Q: The target is a Fido domain-containing protein from Pseudomonadota, or possibly one domain of it. Its sequence is: MDRQSPIPALPHPDVVRSLKQRLDRLRPLSKGALDTLAAWYEVELTYTSNAIEGNTLTRSETALVLEQGITVRGKPLKDHLEAIDHRDAWRFVRELAQRGTPVYELDIRQIHALVLGRSDRDEAGRYSQRQRMISGSLAVLPAPAEIPARMGDFAHWLASAAPNPETAFEAHFRLAAIHPFSDGNGRTARLLMNLILLQAGYPPLVIAPEQRPDYVDALEARHAHSETGPWLIFMEARLIEGLERYLEILAKEQDAGDSTHG

The starting design is an 85-residue minibinder: MSAKEKLRELAARIAEEVERGELSGSLEEVVEALLYGLGDLYLEFRPDEEKVGAVYRFTERAFRIESEEELREFLRDFRAWIDSI

In silico complex, binder last:
Amino acid sequence: MDRQSPIPALPHPDVVRSLKQRLDRLRPLSKGALDTLAAWYEVELTYTSNAIEGNTLTRSETALVLEQGITVRGKPLKDHLEAIDHRDAWRFVRELAQRGTPVYELDIRQIHALVLGRSDRDEAGRYSQRQRMISGSLAVLPAPAEIPARMGDFAHWLASAAPNPETAFEAHFRLAAIHPFSDGNGRTARLLMNLILLQAGYPPLVIAPEQRPDYVDALEARHAHSETGPWLIFMEARLIEGLERYLEILAKEQDAGDSTHG
Amino acid sequence: MSAKEKLRELAARIAEEVERGELSGSLEEVVEALLYGLGDLYLEFRPDEEKVGAVYRFTERAFRIESEEELREFLRDFRAWIDSI
């Protein structure tokens, strides 16, 4: 199944390709643009990915924690640690993407180790030895004893796959379907997906907390009912939003430089 | 200077500070610096499976350091390992 399963095609690949080509024509990006994008995504990805998993920090509170090292009154310590953990994991993912080599199984465990490193030290990087359940899901997860073999097969498939959005979405789904960790599976899957997108020259994909119901429903439809369409429609829409955001930010940088023509 | 040499120097400096009882930051700050160095070392040693695996195990251990005694033991073992390769 794993090595021979086809990767599902995007619903609107020509739209994605057109936007990607526009982005590629603007490259290489200036250091100023790269720094602006990096700073924005570090806060945005940390906030949104943690909020999807129940973290209570707002976007502005997340920015304060990450940028100024302050604690937010009335919010759990664990939520602060999760923000710091996710920022560190994201920085690691950005560095790993620049290497341009296949993603290995240990890379996935290292990402997870960072995701839980401060917030759940005992589970950081460890495959679960206990049966897991996804709350509200009808999906059947592998038994704990099956996890090492399933992760080995997944990593073998991933190492042979070309980095592109289809692979990124498939990698997210397959990791979520194995659910190898006791916690942190969602954050790890989103970071792995974004690693592959970065390798392919795409902007990071953001799933907003308000989109969580559609995201979870799309994942469940595929996982429990083998309905791939909703998954691809949802994820492609988020990819398109990311490409449009990049292009908008870059257009503002260009307009600032051109404002003297007015 | 390589990630290996930078972390080796950092580990040596912290080990000396622990021996003198003069740790220059909080335990949390010191462990954080080691963790950043281990992340850089992981990337430098990639894809050497044996070295990357060892760095990964030190990283897991570093997350669990809760005392200067554990820090001392970590540094002793890490320094012995890094000098052996």
């Amino acid at each position: 199944m794993d090595r021979q399963s086809p990767i599902p095609a995007l619903p609107h690949p020509d739209v994605v390709r057109s936007l990607k080509q526009r982005l590629d024509r603007l490259r290489p990006l200036s250091k100023g643009a790269l720094d602006t994008l990096a700073a924005w995504y570090e806060v945005e990805l940390t906030y949104t990915s943690n909020a999807i998993e129940g973290n209570t920090l707002t976007r502005s509170e997340t920015a304060l924690v990450l940028e100024q090292g302050i604690t937010v009154r009335g919010k759990p310590l664990k939520d602060h640690l999760e923000a710091i953990d996710h920022r560190d994991a994201w920085r690691f993912v950005r560095e790993l993407a620049q290497r341009g080599t296949p993603v290995y199984e240990l890379d996935i465990r290292q990402i997870h180790a960072l995701v839980l490193g401060r917030s759940d030290r005992d589970e950081a990087g460890r495959y679960s030895q206990r049966q897991r359940m996804i709350s509200g899901s009808l999906a059947v997860l592998p038994a704990p004893a099956e996890i090492p073999a399933r992760m080995g097969d997944f990593a073998h498939w991933l190492a042979s796959a070309a980095p592109n959005p289809e692979t990124a979405f498939e990698a997210h789904f397959r990791l979520a379907a194995i659910h190898p960790f006791s916690d942190g599976n969602g954050r790890t899957a989103r970071l792995l997906m974004n690693l592959i997108l970065l390798q392919a020259g795409y902007p990071p994909l953001v799933i907003a907390p308000e989109q969580r119901p559609d995201y979870v429903d799309a994942l469940e439809a595929r996982h429990a009912h083998s309905e791939t369409g909703p998954w691809l429609i949802f994820m492609e829409a988020r990819l398109i939003e990311g490409l449009e955001r990049y292009l908008e930010i870059l257009a503002k940088e260009q307009d600032a430089g051109d404002s003297t023509h007015g | 200077m390589s990630a290996k040499e930078k972390l080796r120097e950092l580990a040596a400096r912290i080990a000396e500070e622990v021996e003198r009882g003069e740790l220059s930051g909080s335990l949390e700050e010191v462990v954080e610096a080691l963790l950043y160095g281990l992340g850089d070392l992981y990337l430098e040693f990639r894809p050497d499976e044996e070295k990357v695996g060892a760095v990964y195990r030190f990283t897991e251990r570093a997350f669990r350091i809760e005392s200067e005694e554990e820090l001392r033991e970590f540094l002793r073992d890490f320094r012995a390992w890094i000098d052996s390769i």

What is the site like?

A: It is a mostly helical surface with adjoining loops. The target's Phe92, Leu96, Tyr104, Leu106 and Leu114 offer nonpolar surface among acidic residues and several arginines. The binder faces it with helices 2 and 3 and nearby loops. Every target residue named here is numbered 87 or higher, so lower numbers belong to the binder. All structures and binding outcomes here are computed, not measured.

Q: What does Gly53→Leu + Tyr56→Glu do to the starting design?

A: The predicted effect is positive, and this mutant becomes the running best. Both positions are in helix 3. Tyr56 lies against the target's Leu106, Arg109, Gln110 and Gly125 and hydrogen-bonds to the Gly125 backbone, whereas Glu56 only grazes Leu106 and Gln110. Gly53 brushes Leu106, and Leu53 has no consistent partner in this model. These thinner contacts don't explain the gain, and neither replacement can be credited alone.

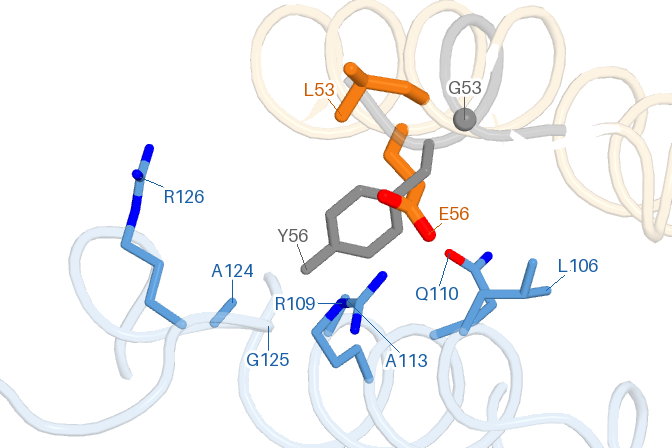
Gly53→Leu + Tyr56→Glu, with old side chains in gray, new ones in orange and target residues, including Leu106, Arg109, Gln110 and Gly125, in blue. The close-ups each come from a single predicted structure, whose polar contacts are dashed; the description keeps to bonds found in a majority of the models.

Q: What about adding Gly39→Arg + Glu56→Phe + Arg64→His?

A: That brings a predicted gain, and all three are carried forward. In helix 2, Arg39 rests on the target's Phe92, which glycine hardly reaches. Phe56 puts a ring back against Leu106, Arg109, Gln110 and Gly125. Farther along helix 3, His64 touches Arg121 and Asp122. It gives up arginine's salt bridge to Asp122 and hydrogen bond to the Arg121 backbone, but also removes a positive charge from beside Arg121 and Arg126. Better packing plausibly helps, though this mutant cannot separate the contributions.

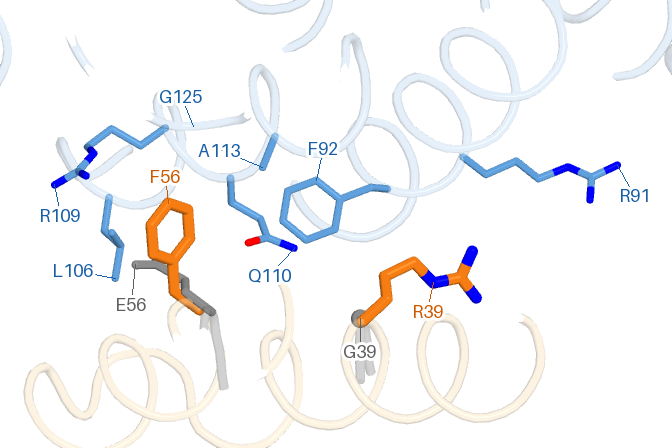
Gly39→Arg + Glu56→Phe near the target's Phe92, Leu106, Arg109, Gln110 and Gly125.

Q: How does Arg46→Tyr fare?

A: It gives a large predicted loss and is dropped. From the loop after helix 2, Arg46 lies along the target's Leu96, Tyr104 and Asp107, forms a salt bridge with Asp107 and hydrogen-bonds to the Pro102 backbone. The mutant cannot be placed reliably on the target, so its contacts are unknown. A neutral, rigid ring probably cannot reproduce that network.

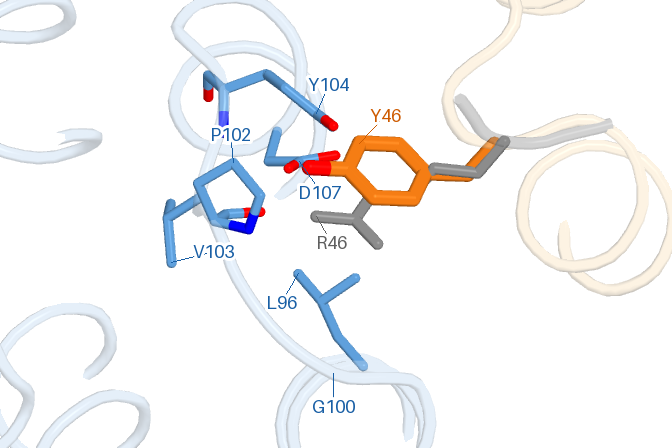
Arg46→Tyr overlaid on the earlier design's pose, with the target's Leu96, Pro102, Tyr104 and Asp107.

Q: And Glu32→Lys + Val55→Leu?

A: The predicted effect is strongly negative, so the running best stands. Glu32, in helix 2, forms a salt bridge with the target's Arg118, although it also sits near the like-charged Asp88. Lys32 finds no lasting partner, and the binder's Tyr36 loses its hydrogen bond to Arg87. Position 55, in helix 3, makes no regular target contact with either side chain. Charge reversal beside Arg118 is a likely cause, but the larger leucine could also disturb the binder itself.

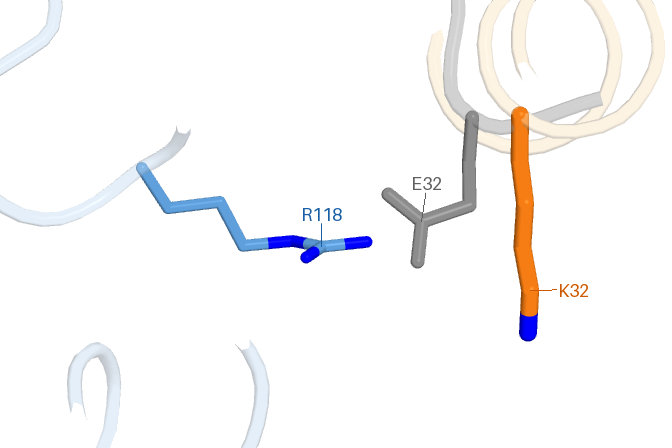
Glu32→Lys with the target's Arg118.

Q: What happens with Pro47→Asp + Glu66→Lys?

A: A large loss is predicted, and neither is kept. Both are loop positions: Pro47 rests against the target's Tyr104, and Glu66 lies against Arg121 in a salt bridge. The mutant's placement is too uncertain to read new contacts from. Aspartate would remove proline's rigidity and nonpolar ring, while lysine would bring like charges together, so either could be responsible.

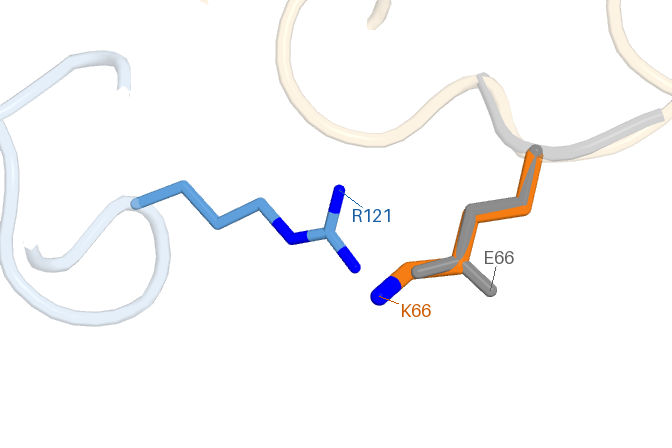
Glu66→Lys overlaid on the earlier design's pose, with the target's Arg121.

Q: What does Leu43→Arg + Glu66→Lys give?

A: It gives a large predicted loss and is set aside. Leu43, in helix 2, nestles among the target's Phe92, Glu95, Leu96 and Arg99. Arg43 gains a salt bridge to Glu95 and a hydrogen bond from its backbone to Arg99, but leaves Phe92 and Leu96 and puts its charge near Arg99. Lys66 pairs with Asp122 in place of Arg121. New salt bridges apparently don't repay the lost nonpolar packing, although Lys66 appears in both this loss and the preceding one and may share the blame.

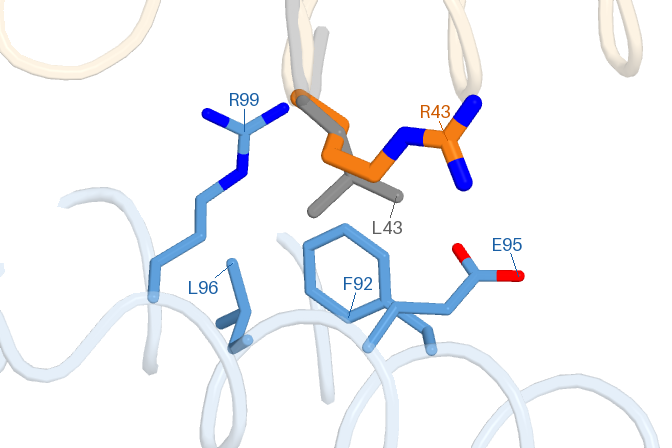
Leu43→Arg among the target's Phe92, Glu95, Leu96 and Arg99.

Q: How about Glu32→Asp?

A: The predicted effect is neutral, and Glu32 stays. Aspartate keeps the salt bridge to the target's Arg118 and no longer sits close to Asp88. This suggests that either length of acidic side chain serves here.

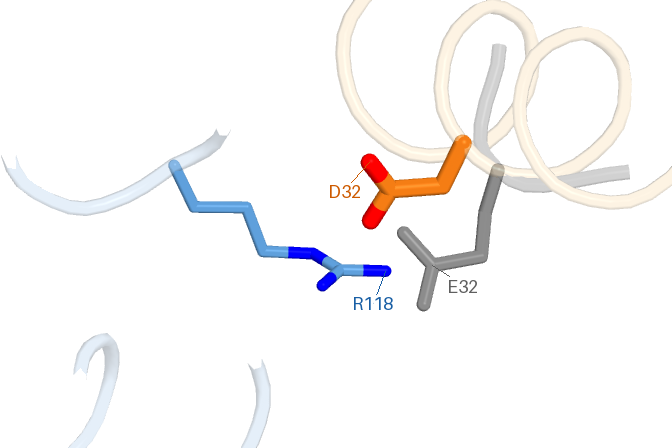
Glu32→Asp with the target's Arg118.

Q: What comes of Arg46→Lys?

A: The predicted loss is large, so arginine remains. Lysine keeps the Asp107 salt bridge, the Pro102 backbone hydrogen bond and the Tyr104 contact, and adds a hydrogen bond to the target's Thr101. However, it no longer fits against Leu96 or Asp107, and the binder shifts, losing the hydrogen bonds from Tyr36 to Arg87 and from Tyr42 to the Leu106 backbone. Positive charge alone seems insufficient; arginine's reach and broad, flat tip probably matter too.

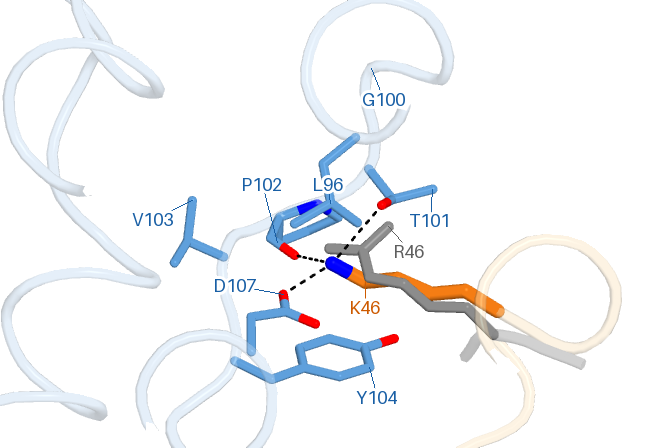
Arg46→Lys with the target's Leu96, Thr101, Pro102, Tyr104 and Asp107.

Q: And Phe56→Tyr?

A: Its predicted effect is strongly negative, and Phe56 is retained. Tyrosine still touches the target's Leu106 and Arg109 and adds hydrogen bonds to Arg109 and the Gly125 backbone, while the binder's Glu60 gains a salt bridge to Arg109. Yet the ring loses its packing against Gln110 and Gly125, and Tyr42 also comes off Gln110. Accommodating the hydroxyl may cost more in fit than the new bonds return. That would be consistent with the earlier gain when Tyr56 is replaced.

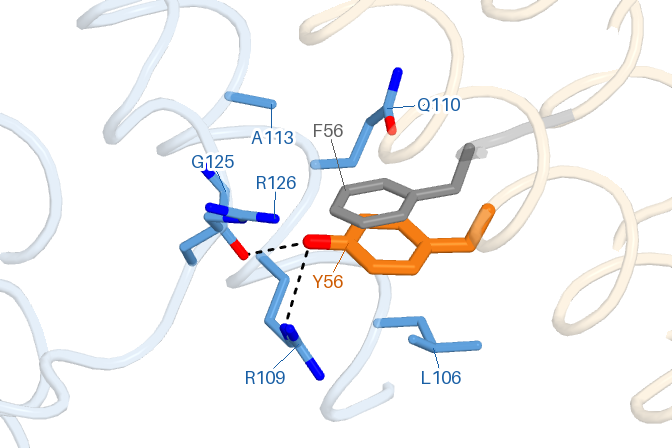
Phe56→Tyr beside the target's Leu106, Arg109, Gln110 and Gly125.

Q: What does His64→Arg do?

A: The prediction is essentially unchanged, so His64 stays. Arginine keeps contact with the target's Arg121, loses it with Asp122 and comes near the like-charged Arg126. Since this undoes one part of the earlier triple replacement without evident cost, histidine is unlikely to be the main source of that gain.

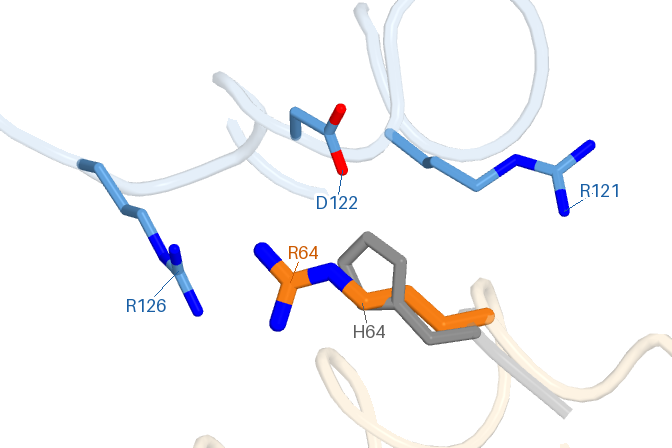
His64→Arg with the target's Arg121, Asp122 and Arg126.

Q: How does Tyr42→Gly come out?

A: It comes out as a large predicted loss and is discarded. Tyr42, in helix 2, fits against the target's Phe92, Leu106 and Gln110, and hydrogen-bonds to the Asp107 side chain and the backbones of Leu106 and Asp107. Glycine holds none of these. The binder shifts, with Glu32 trading Arg118 for Arg121. Tyr42 looks like an anchor, though glycine may also weaken the helix.

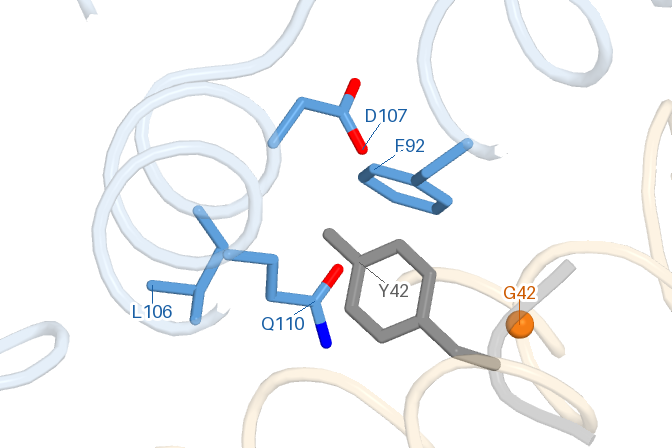
Tyr42→Gly with the target's Phe92, Leu106, Asp107 and Gln110.

Q: What about Phe63→Lys?

A: Neither a clear gain nor a clear loss is predicted, and the running best stands. Phe63, in helix 3, covers the target's Gly117 and hydrogen-bonds through its backbone to Arg121. Lysine instead bonds to the Ala113 backbone, so the ring seems dispensable. The binder's Tyr36 also swaps its bond to Arg87 for one to Arg118, which suggests that losing the Arg87 bond need not be costly.

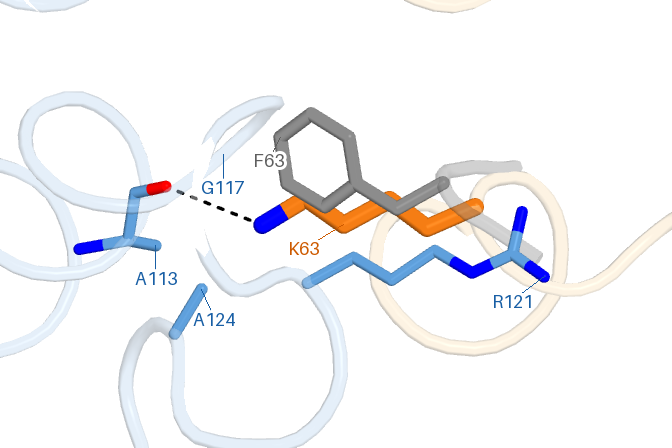
Phe63→Lys near the target's Ala113, Gly117, Arg121 and Ala124.

Q: What happens with Tyr42→Thr + Arg46→His?

A: The predicted effect is sharply negative, and neither is adopted. Thr42 keeps only the contact with the target's Phe92. His46 still touches Leu96, Tyr104 and Asp107 and hydrogen-bonds to Thr101 and Asp107, but lacks the salt bridge and the Pro102 backbone bond. Single replacements at both positions also give losses, so both shorter side chains may contribute.

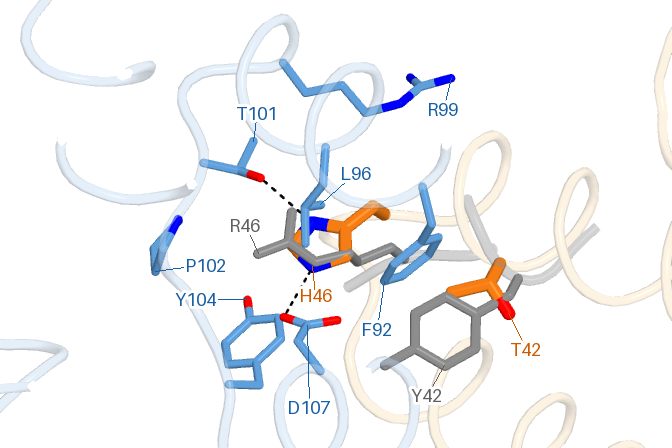
Tyr42→Thr + Arg46→His with the target's Phe92, Leu96, Thr101, Tyr104 and Asp107.

Q: And Arg39→Gln?

A: A gain is predicted, making this mutant the running best. The side chain moves from the target's Phe92 to Leu114, with no new hydrogen bond. A shorter, neutral residue may fit better here and spare this arginine-rich surface another positive charge, though the contact swap alone doesn't establish why.

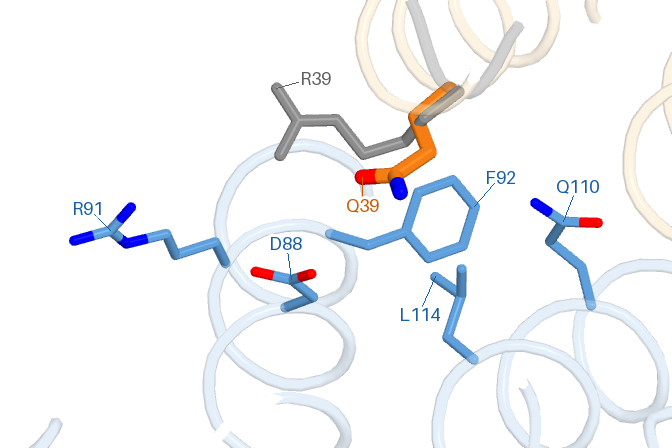
Arg39→Gln among the target's Asp88, Arg91, Phe92, Gln110 and Leu114.

Q: With Gln39 in place, what does His64→Arg do?

A: The predicted effect is again neutral, and histidine stays. Both residues lean on the target's Arg121. Arginine turns histidine's hydrogen bond with Asp122 into a salt bridge but also approaches Arg126, so attraction and repulsion may roughly cancel.

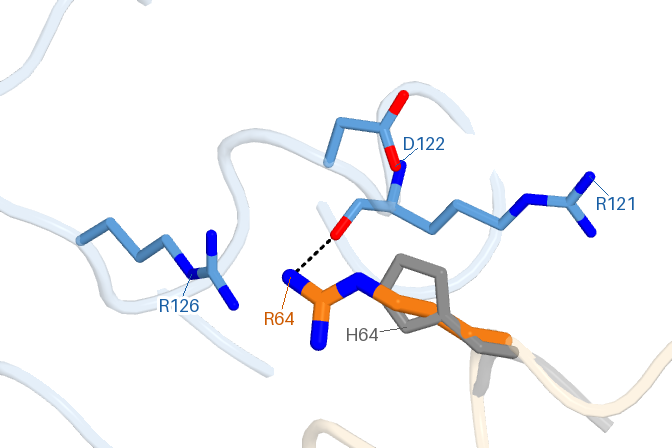
His64→Arg beside the target's Arg121, Asp122 and Arg126.

Q: Which design is best overall?

A: It is the one carrying Gly39→Gln + Gly53→Leu + Tyr56→Phe + Arg64→His relative to the start. Its predicted gain over the starting design is large, and its interface is modelled with confidence, with Leu53 now resting on the target's Leu106. Its sequence is: MSAKEKLRELAARIAEEVERGELSGSLEEVVEALLYGLQDLYLEFRPDEEKVLAVFRFTERAFHIESEEELREFLRDFRAWIDSI

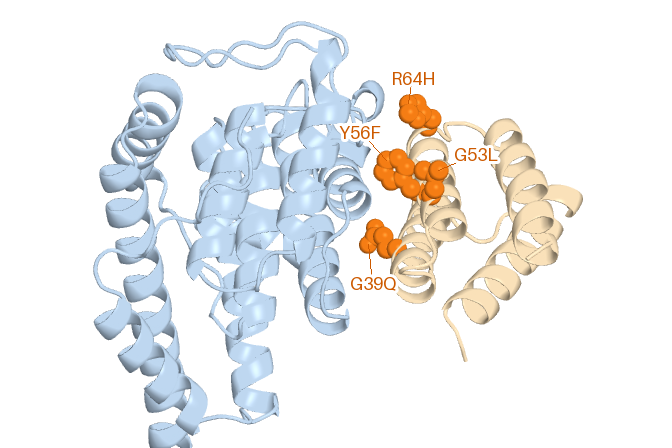
The whole final complex, with the target in pale blue, the binder in pale orange and the side chains that differ from the start as orange spheres.

Q: What does this target want from a binder?

A: The predictions favor an interface carried by the binder's Tyr42, Arg46 and Phe56. Position 42 does best with tyrosine, combining ring packing on the target's Phe92 and Leu106 with hydrogen bonds around Asp107. Position 46 favors arginine, spanning Leu96 and Tyr104 while pairing with Asp107. Position 56 favors an aromatic ring without a hydroxyl against Leu106, Arg109, Gln110 and Gly125. At position 39, glutamine is preferred to arginine.

Evidence from paired replacements, which is less certain, supports nonpolar Leu43 and Pro47 and acidic residues at 32 and 66, facing the target's Arg118 and Arg121. Positions 63 and 64 tolerate the alternatives tried, and Leu53's own contribution is unresolved.

The predictions argue against shrinking Tyr42, replacing Arg46 even with lysine, putting tyrosine at 56 and, more tentatively, reversing those acidic charges. They give little reason to trade close packing at the core of this site for extra hydrogen bonds or salt bridges.